Interviewer: What chemical problem does this site pose?

Designer: The target is a DUF4832 domain-containing protein from Vibrio, possibly just one domain of it. The site is mostly beta strand, with exposed backbone and a mix of greasy and charged side chains. A binder has to repay the cost of stripping water from that surface. Every structure and every effect on binding here is a computational prediction, not a measurement.

Interviewer: The target sequence is: MAQIGYRLRVDTLVHPAELTPGATMTVQALLVNEGNAPPYQHHYLAYRLVNEDEETAFFNVSTADVMRWLPGEHATSSSFTLPETIPTGHYYLELALVDRHAEAEVNLANEGLQASGWYRLSDVTIR

Our first baseline, a 69-residue minibinder, is: MSKFLKEAIEKLEKGEFIIVLRDGKKLIKFRRELDEEKGKVNVMDKKNKVYKRLSLKEAVEFFEKLEKQ

A model of the two together, with the target as the first chain:
Amino acid sequence: MAQIGYRLRVDTLVHPAELTPGATMTVQALLVNEGNAPPYQHHYLAYRLVNEDEETAFFNVSTADVMRWLPGEHATSSSFTLPETIPTGHYYLELALVDRHAEAEVNLANEGLQASGWYRLSDVTIR
Amino acid sequence: MSKFLKEAIEKLEKGEFIIVLRDGKKLIKFRRELDEEKGKVNVMDKKNKVYKRLSLKEAVEFFEKLEKQ
């Protein structure tokens, strides 16, 4: 076997369709560990907004640490306040599992992986 | 129906939220349309192409079937 352990995927996201600059964005996520063991190292669910020019306008690491997430479902809710200066427009909502240095070195079992190591799973409009 | 999905459906009914959920290996997006069509639910792919419009009841039935997988 090439790997024995965990296999995390994002099953469901619930997030605002539209926001204004300075608003609080709440993202609810249901992840499923499809593996046979929990993760053994600390990794955190992180969120970012990337514009159409591939520039990151917002980034936040949530408090959701996936270490010891046993096989099965894990629900989390994370809230972030957007800068009041964030430009209006269309943004991709991307997720990643990051280490304590905010590096996205762990894969999710989802499609949508970008060259950055982040997963482009949805989008939001800021207006 | 799980608490997570019940809360997600309540947010979909308000129309201010997008719900992304799994259909097989892919994620699809649901957004309630608030125009004259009285809250039809658009089902979209990752590029936001609408390929199906569901009533709210049909969308709830889809979520219930998905949870049973």

How does it sit?

Designer: Its first strand pairs with the target's backbone from Asp11 to His15. Its first helix lies alongside, and its second strand reaches target Glu18 and Asp123. Each variant mutates the binder and is compared with the baseline, the best design so far.

Interviewer: How do you rate p.Phe4Asp?

Designer: Very harmful, most likely. Binder Phe4, in the first helix, covers target Thr12, Val14, Gln28, Ala29, Leu30 and Ala75. With aspartate, no reliable bound arrangement emerges. A small, charged group is presumably costly to bury on that largely nonpolar patch.

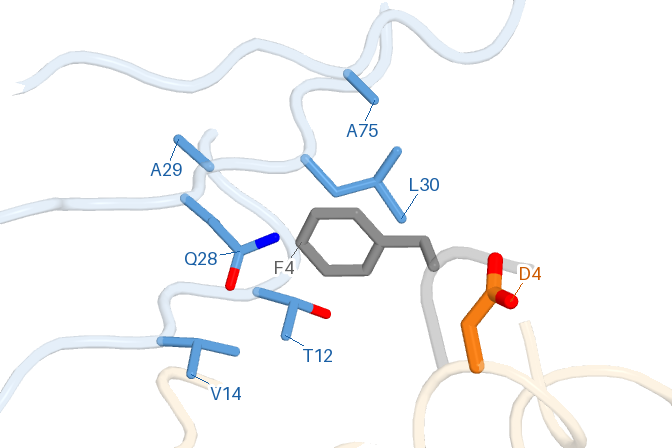
The p.Phe4Asp variant laid onto the baseline pose near target Val14 and Leu30, with the old side chain gray, the new one orange and target residues blue. In every panel, a dashed line is a polar contact in that particular model; the text follows the consensus of the predictions, so the two can differ.

Interviewer: Is p.Leu21Val predicted to be the better binder?

Designer: No, predicted worse. Binder Leu21, in the first strand, rests against target Thr12. Valine loses that contact and makes a backbone hydrogen bond with target Leu13. The pose shifts, and binder Phe17 slides from target His15 and Pro16 toward Ala17 and Glu18. The shorter side chain may let the strand slip.

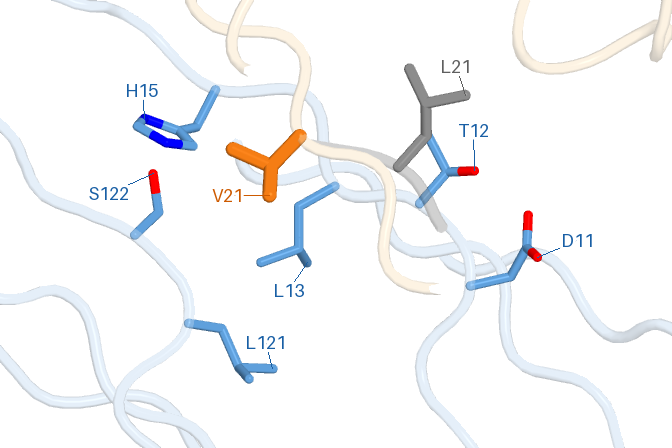
The p.Leu21Val mutation with target Asp11, Thr12 and Leu13.

Interviewer: Should I prioritize p.Phe4Val with p.Glu16Ser?

Designer: No, predicted binding falls sharply. Valine only grazes target Leu30 and Ala75, while serine, in the loop before the first strand, loses Glu16's backbone hydrogen bond to target Ala17. The binder shifts and its strand pairing rearranges. Valine looks too small for the patch, but either mutation could contribute.

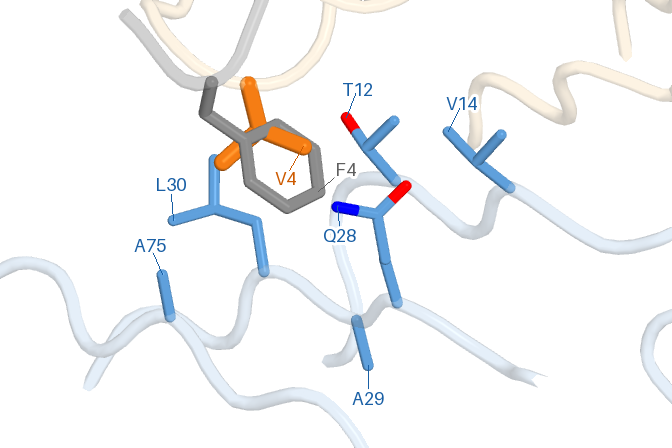
The p.Phe4Val mutation with target Val14, Leu30 and Ala75.

Interviewer: Suppose p.Phe17His and p.Asp35Pro are introduced. What happens?

Designer: Binding would probably weaken a lot. Binder Phe17, in the first strand, lies against target Val14, His15 and Pro16. The more polar histidine moves to target Ala17, and binder Ile18 loses its backbone bond to target His15. Loop position 35 has no lasting target contact either way, though proline could affect the fold, so the blame stays unassigned.

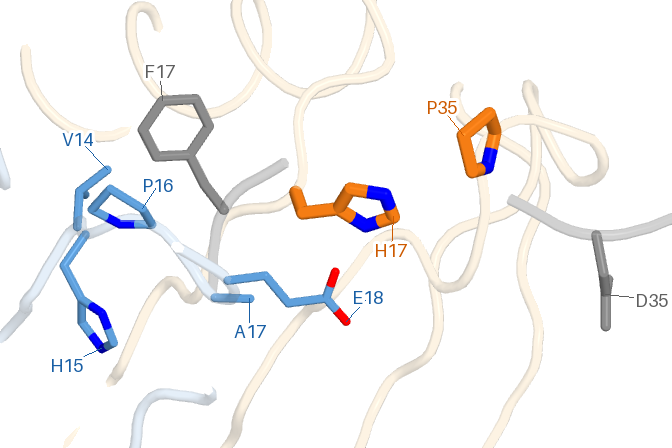
The p.Phe17His and p.Asp35Pro variant, with target Val14 through Glu18.

Interviewer: Does p.Arg31Pro tend to improve or spoil binding?

Designer: It is predicted to spoil it badly. Binder Arg31, in the second strand, touches target Ala17 and forms a salt bridge with Glu18. The variant has no dependable pose. Proline removes both the charge and a backbone hydrogen-bond donor, so it may damage the binder's sheet too.

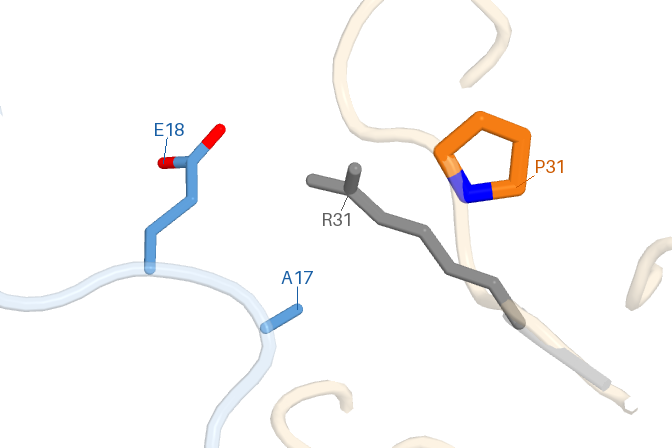
The p.Arg31Pro variant laid onto the baseline pose, with target Ala17 and Glu18.

Interviewer: How would you rate p.Phe4Leu with p.Lys29Arg?

Designer: Harmful, most likely. Leucine keeps most of phenylalanine's contacts but misses target Ala75. Binder Lys29, in the second strand, lies against target Ser122 and pairs with Asp123, whereas arginine holds no steady contact despite the same charge. A new salt bridge from binder Lys46 to target Glu111 apparently cannot compensate. Either mutation could explain the drop.

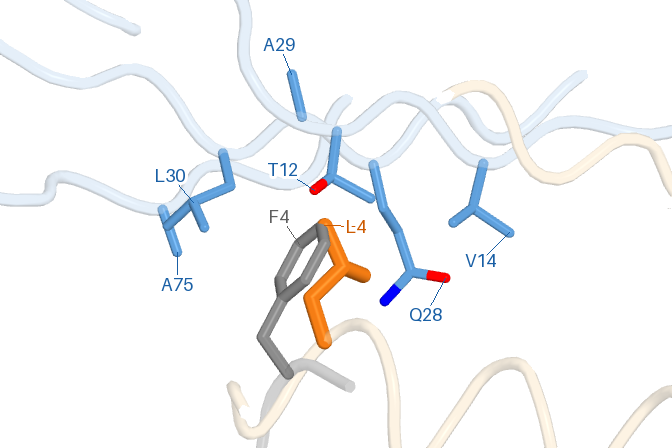
The p.Phe4Leu mutation with target Val14, Leu30 and Ala75.

Interviewer: Is p.Phe4Glu with p.Lys29Pro the better binder?

Designer: No, predicted far worse. The contacts of binder Phe4 and Lys29 give way to an uncertain pose. Glutamate brings charge to the nonpolar patch, and proline removes target Asp123's salt-bridge partner while interrupting a strand. Either might be enough.

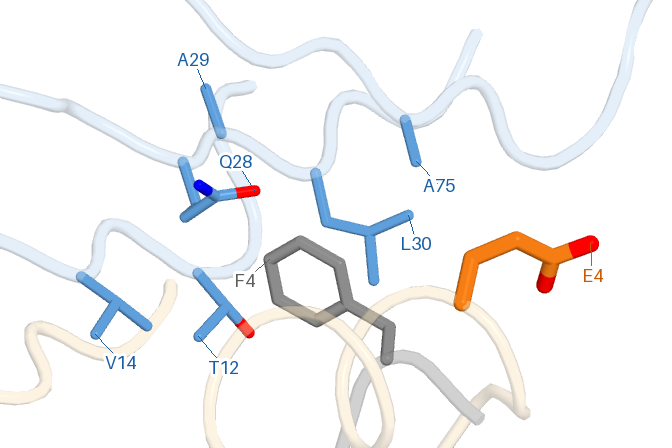
The p.Phe4Glu mutation with target Thr12, Val14 and Leu30.

Interviewer: Does p.Ile18Ser with p.Asn48Tyr deserve priority?

Designer: No, expected binding falls. Serine keeps the first strand's backbone bond and contact with target His15, but loses isoleucine's contact with Ala17. Binder Asn48, in a loop, hydrogen-bonds to target Asp123. Tyrosine instead lies against target Tyr92, Ser122 and Asp123 and bonds to Ser122's backbone. The added contact brings no net gain, and the two effects cannot be separated.

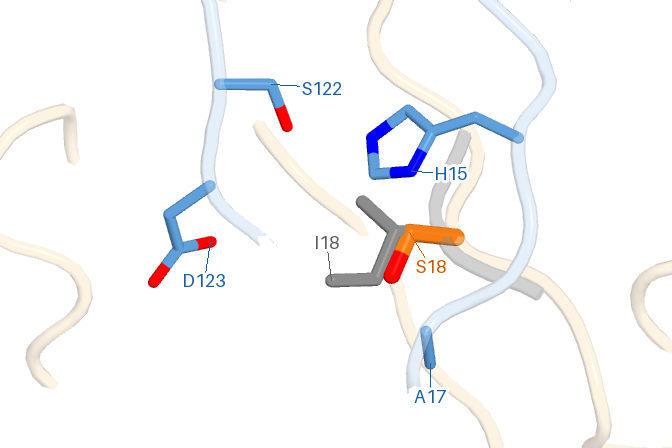
The p.Ile18Ser mutation, with target His15, Ala17, Ser122 and Asp123.

Interviewer: What would happen with p.Lys3Arg?

Designer: Probably little change in binding. Neither side chain at this first-helix position keeps hold of the target, and the charge is conserved. Binder Phe4 loses its contact with target Val14 at no evident cost. The baseline stays.

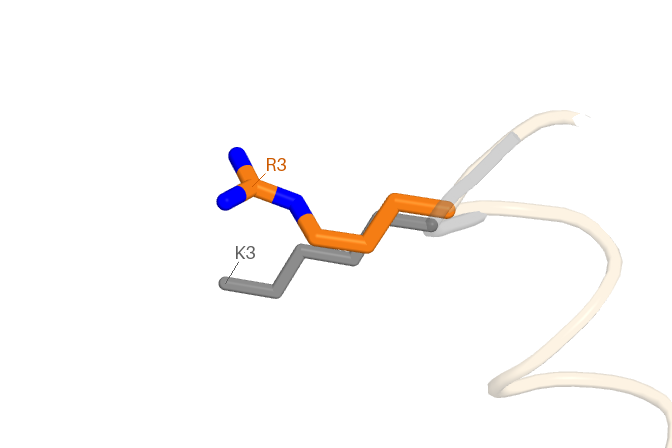
The p.Lys3Arg mutation, with no target residue close enough to draw.

Interviewer: Does p.Leu21Asp help or hurt?

Designer: It is predicted to hurt. Leucine's contact with target Thr12 goes, and aspartate only brushes target Asp11, whose like charge may repel it. Binder Phe4, Val20 and Leu27 lose contact with target Val14, Leu13 and Leu121, respectively. New contacts from binder Met1 and Arg22 do not seem to offset this.

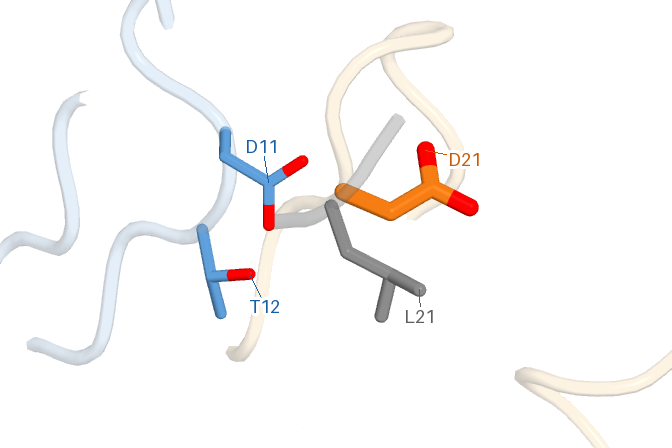
The p.Leu21Asp mutation with target Asp11 and Thr12.

Interviewer: What is your rating of p.Asn48Lys?

Designer: Very harmful, most likely. Asparagine's hydrogen bond to target Asp123 gives way to no trustworthy pose at all. Lysine near aspartate sounds attractive, but binder Lys29 already pairs with that residue, and a second long, positive side chain may not fit.

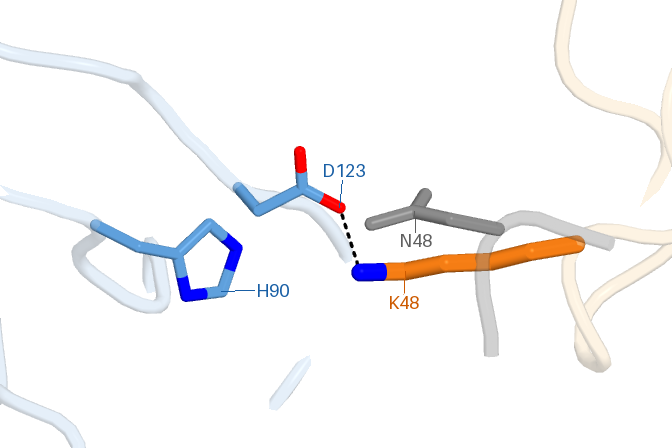
The p.Asn48Lys mutation with target His90 and Asp123.

Interviewer: Does p.Ala8Gly with p.Phe17Pro come out ahead?

Designer: No, predicted far worse. Binder position 8, in the first helix, only skims target Val14 before and after. Proline trades Phe17's packing for glancing contact with target Val14 and His15, and binder Phe4 and Val20 lose contacts too. Glycine can loosen a helix and proline can distort a strand, so both are suspects.

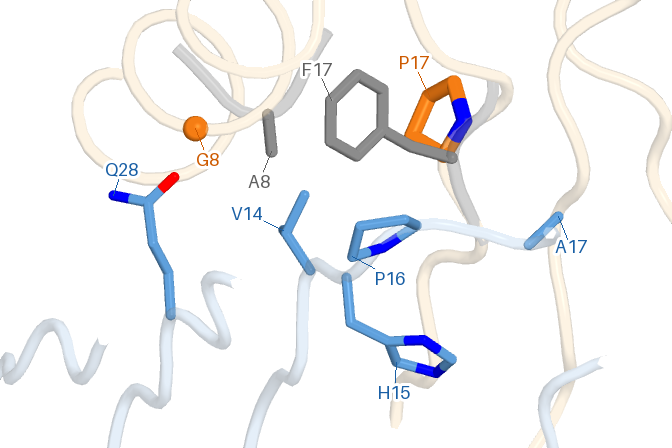
The p.Phe17Pro and p.Ala8Gly mutations with target Val14, His15 and Pro16.

Interviewer: Should p.Phe4Asn be high on my list?

Designer: No, predicted binding drops steeply. Phenylalanine's broad contact is gone and the pose is unresolved. Asparagine is neutral, so charge alone seems not to explain the acidic variants. The patch apparently wants nonpolar bulk.

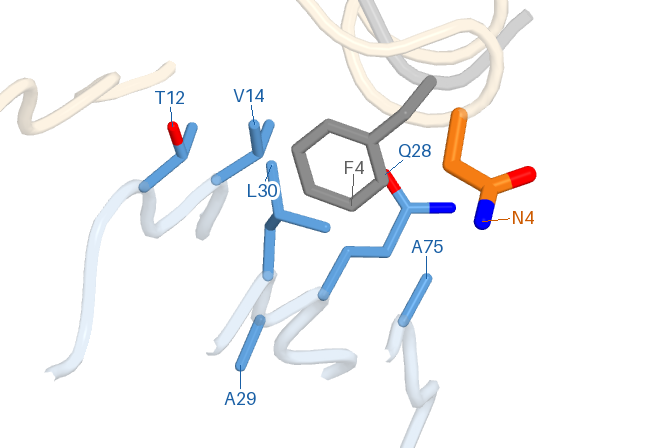
The p.Phe4Asn mutation with target Val14, Leu30 and Ala75.

Interviewer: Suppose we introduce p.Lys29Asn?

Designer: Binding would probably weaken greatly. Lysine's contact with target Ser122 and salt bridge to Asp123 vanish, with nothing steady in their place. Given that arginine also loses these contacts, lysine's particular reach and shape may matter alongside its charge.

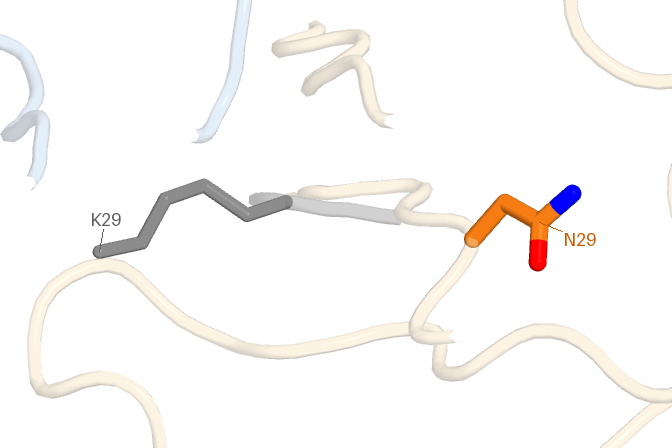
The p.Lys29Asn mutation, with the old binder laid onto the new pose and no target residue close enough to draw.

Interviewer: Which way does p.Lys11Phe push binding?

Designer: It is predicted to spoil it severely. Binder Lys11, in the first helix, leans on target Val14, and phenylalanine meets target Gln28 instead. A flexible chain may suit this spot better than a rigid ring, though that swap hardly explains so large a loss.

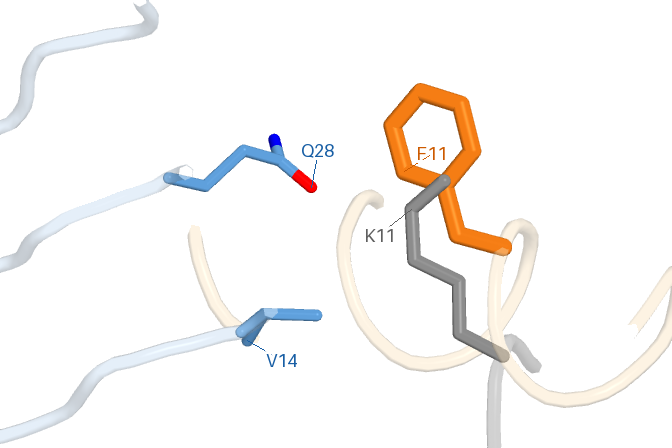
The p.Lys11Phe mutation with target Val14 and Gln28.

Interviewer: And your rating of p.Asn48Arg?

Designer: Very harmful, most likely. As with lysine, no credible pose replaces the one where asparagine bonds to target Asp123. The tyrosine variant stays docked, so the trouble may be added positive charge more than size alone.

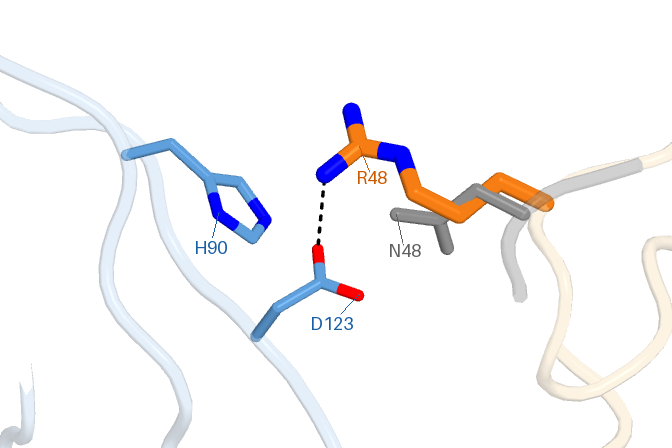
The p.Asn48Arg mutation with target His90 and Asp123.

Interviewer: Is p.Glu16Asn predicted to be the better binder?

Designer: Yes, predicted far better, and it becomes the baseline. Both residues make the same backbone hydrogen bond to target Ala17, so the contacts do not explain the gain. Removing a negative charge near target Glu18 might help, or asparagine may suit the loop's shape. The earlier serine also removes that charge, but its companion mutation, p.Phe4Val, could mask any benefit.

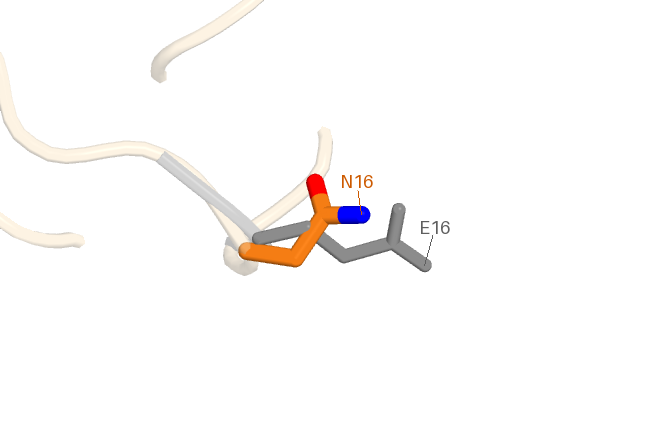
The p.Glu16Asn mutation, with no target residue close enough to draw.

Interviewer: On that baseline, should I prioritize p.Leu21Lys with p.Lys25Asp?

Designer: Yes, predicted binding rises, and both are carried forward. Lysine exchanges leucine's contact with target Thr12 for a salt bridge to Asp11. In the loop between the first two strands, binder Lys25 scarcely reaches target Glu111, whereas aspartate forms a salt bridge with target Arg9. Binder Leu5 also gains contact with target Thr12 and Leu30, although binder Glu67 comes near the like-charged Asp11. Matched charges plausibly explain the gain, but neither mutation can take the credit alone.

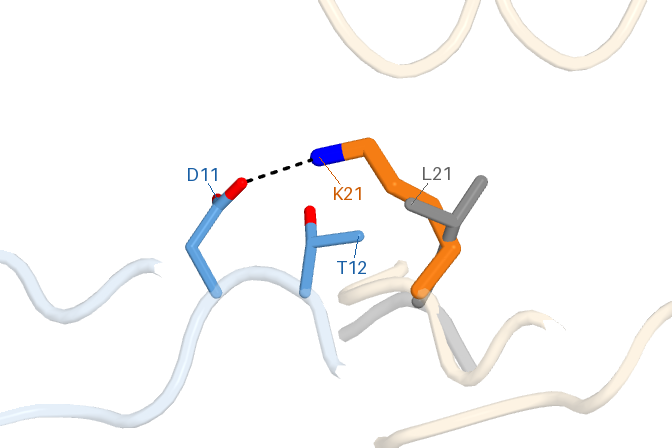
The p.Leu21Lys mutation with target Asp11 and Thr12.

Interviewer: Which design is best overall?

Designer: The one combining p.Glu16Asn, p.Leu21Lys and p.Lys25Asp. It is predicted to bind far better than the start, with a confidently modelled interface in which binder Asn16 also hydrogen-bonds to the backbone of target Glu18.

Its sequence is: MSKFLKEAIEKLEKGNFIIVKRDGDKLIKFRRELDEEKGKVNVMDKKNKVYKRLSLKEAVEFFEKLEKQ

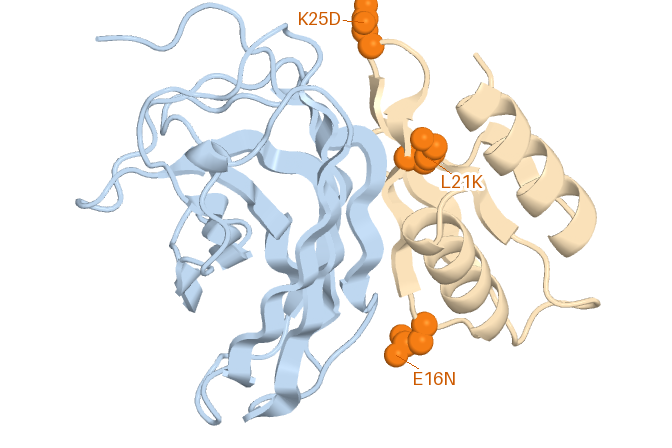
The final complex, with the target pale blue, the binder pale orange and side chains that differ from the start as orange spheres.

Interviewer: So what does this target want from a binder?

Designer: The predictions favor a strand paired along its backbone, with binder Asn16, Ile18, Val20 and Arg22 bonding to target Ala17, His15, Leu13 and Asp11, respectively. They favor a large nonpolar side chain at binder position 4, best supplied here by phenylalanine, over target Val14 and Leu30. They also support keeping binder Phe17 against target His15 and Pro16, and binder Lys11 against target Val14.

Around that core, they favor well-placed polar partners: binder Lys29 and the small, neutral Asn48 for target Asp123, binder Arg31 for target Glu18, and, as a pair, binder Lys21 and Asp25 for target Asp11 and Arg9.

In the binder, they argue against small or polar residues at 4, valine or aspartate at 21, positive charge at 48, phenylalanine at 11 and proline in the contacting strands. At 16, they prefer asparagine to glutamate by a wide margin.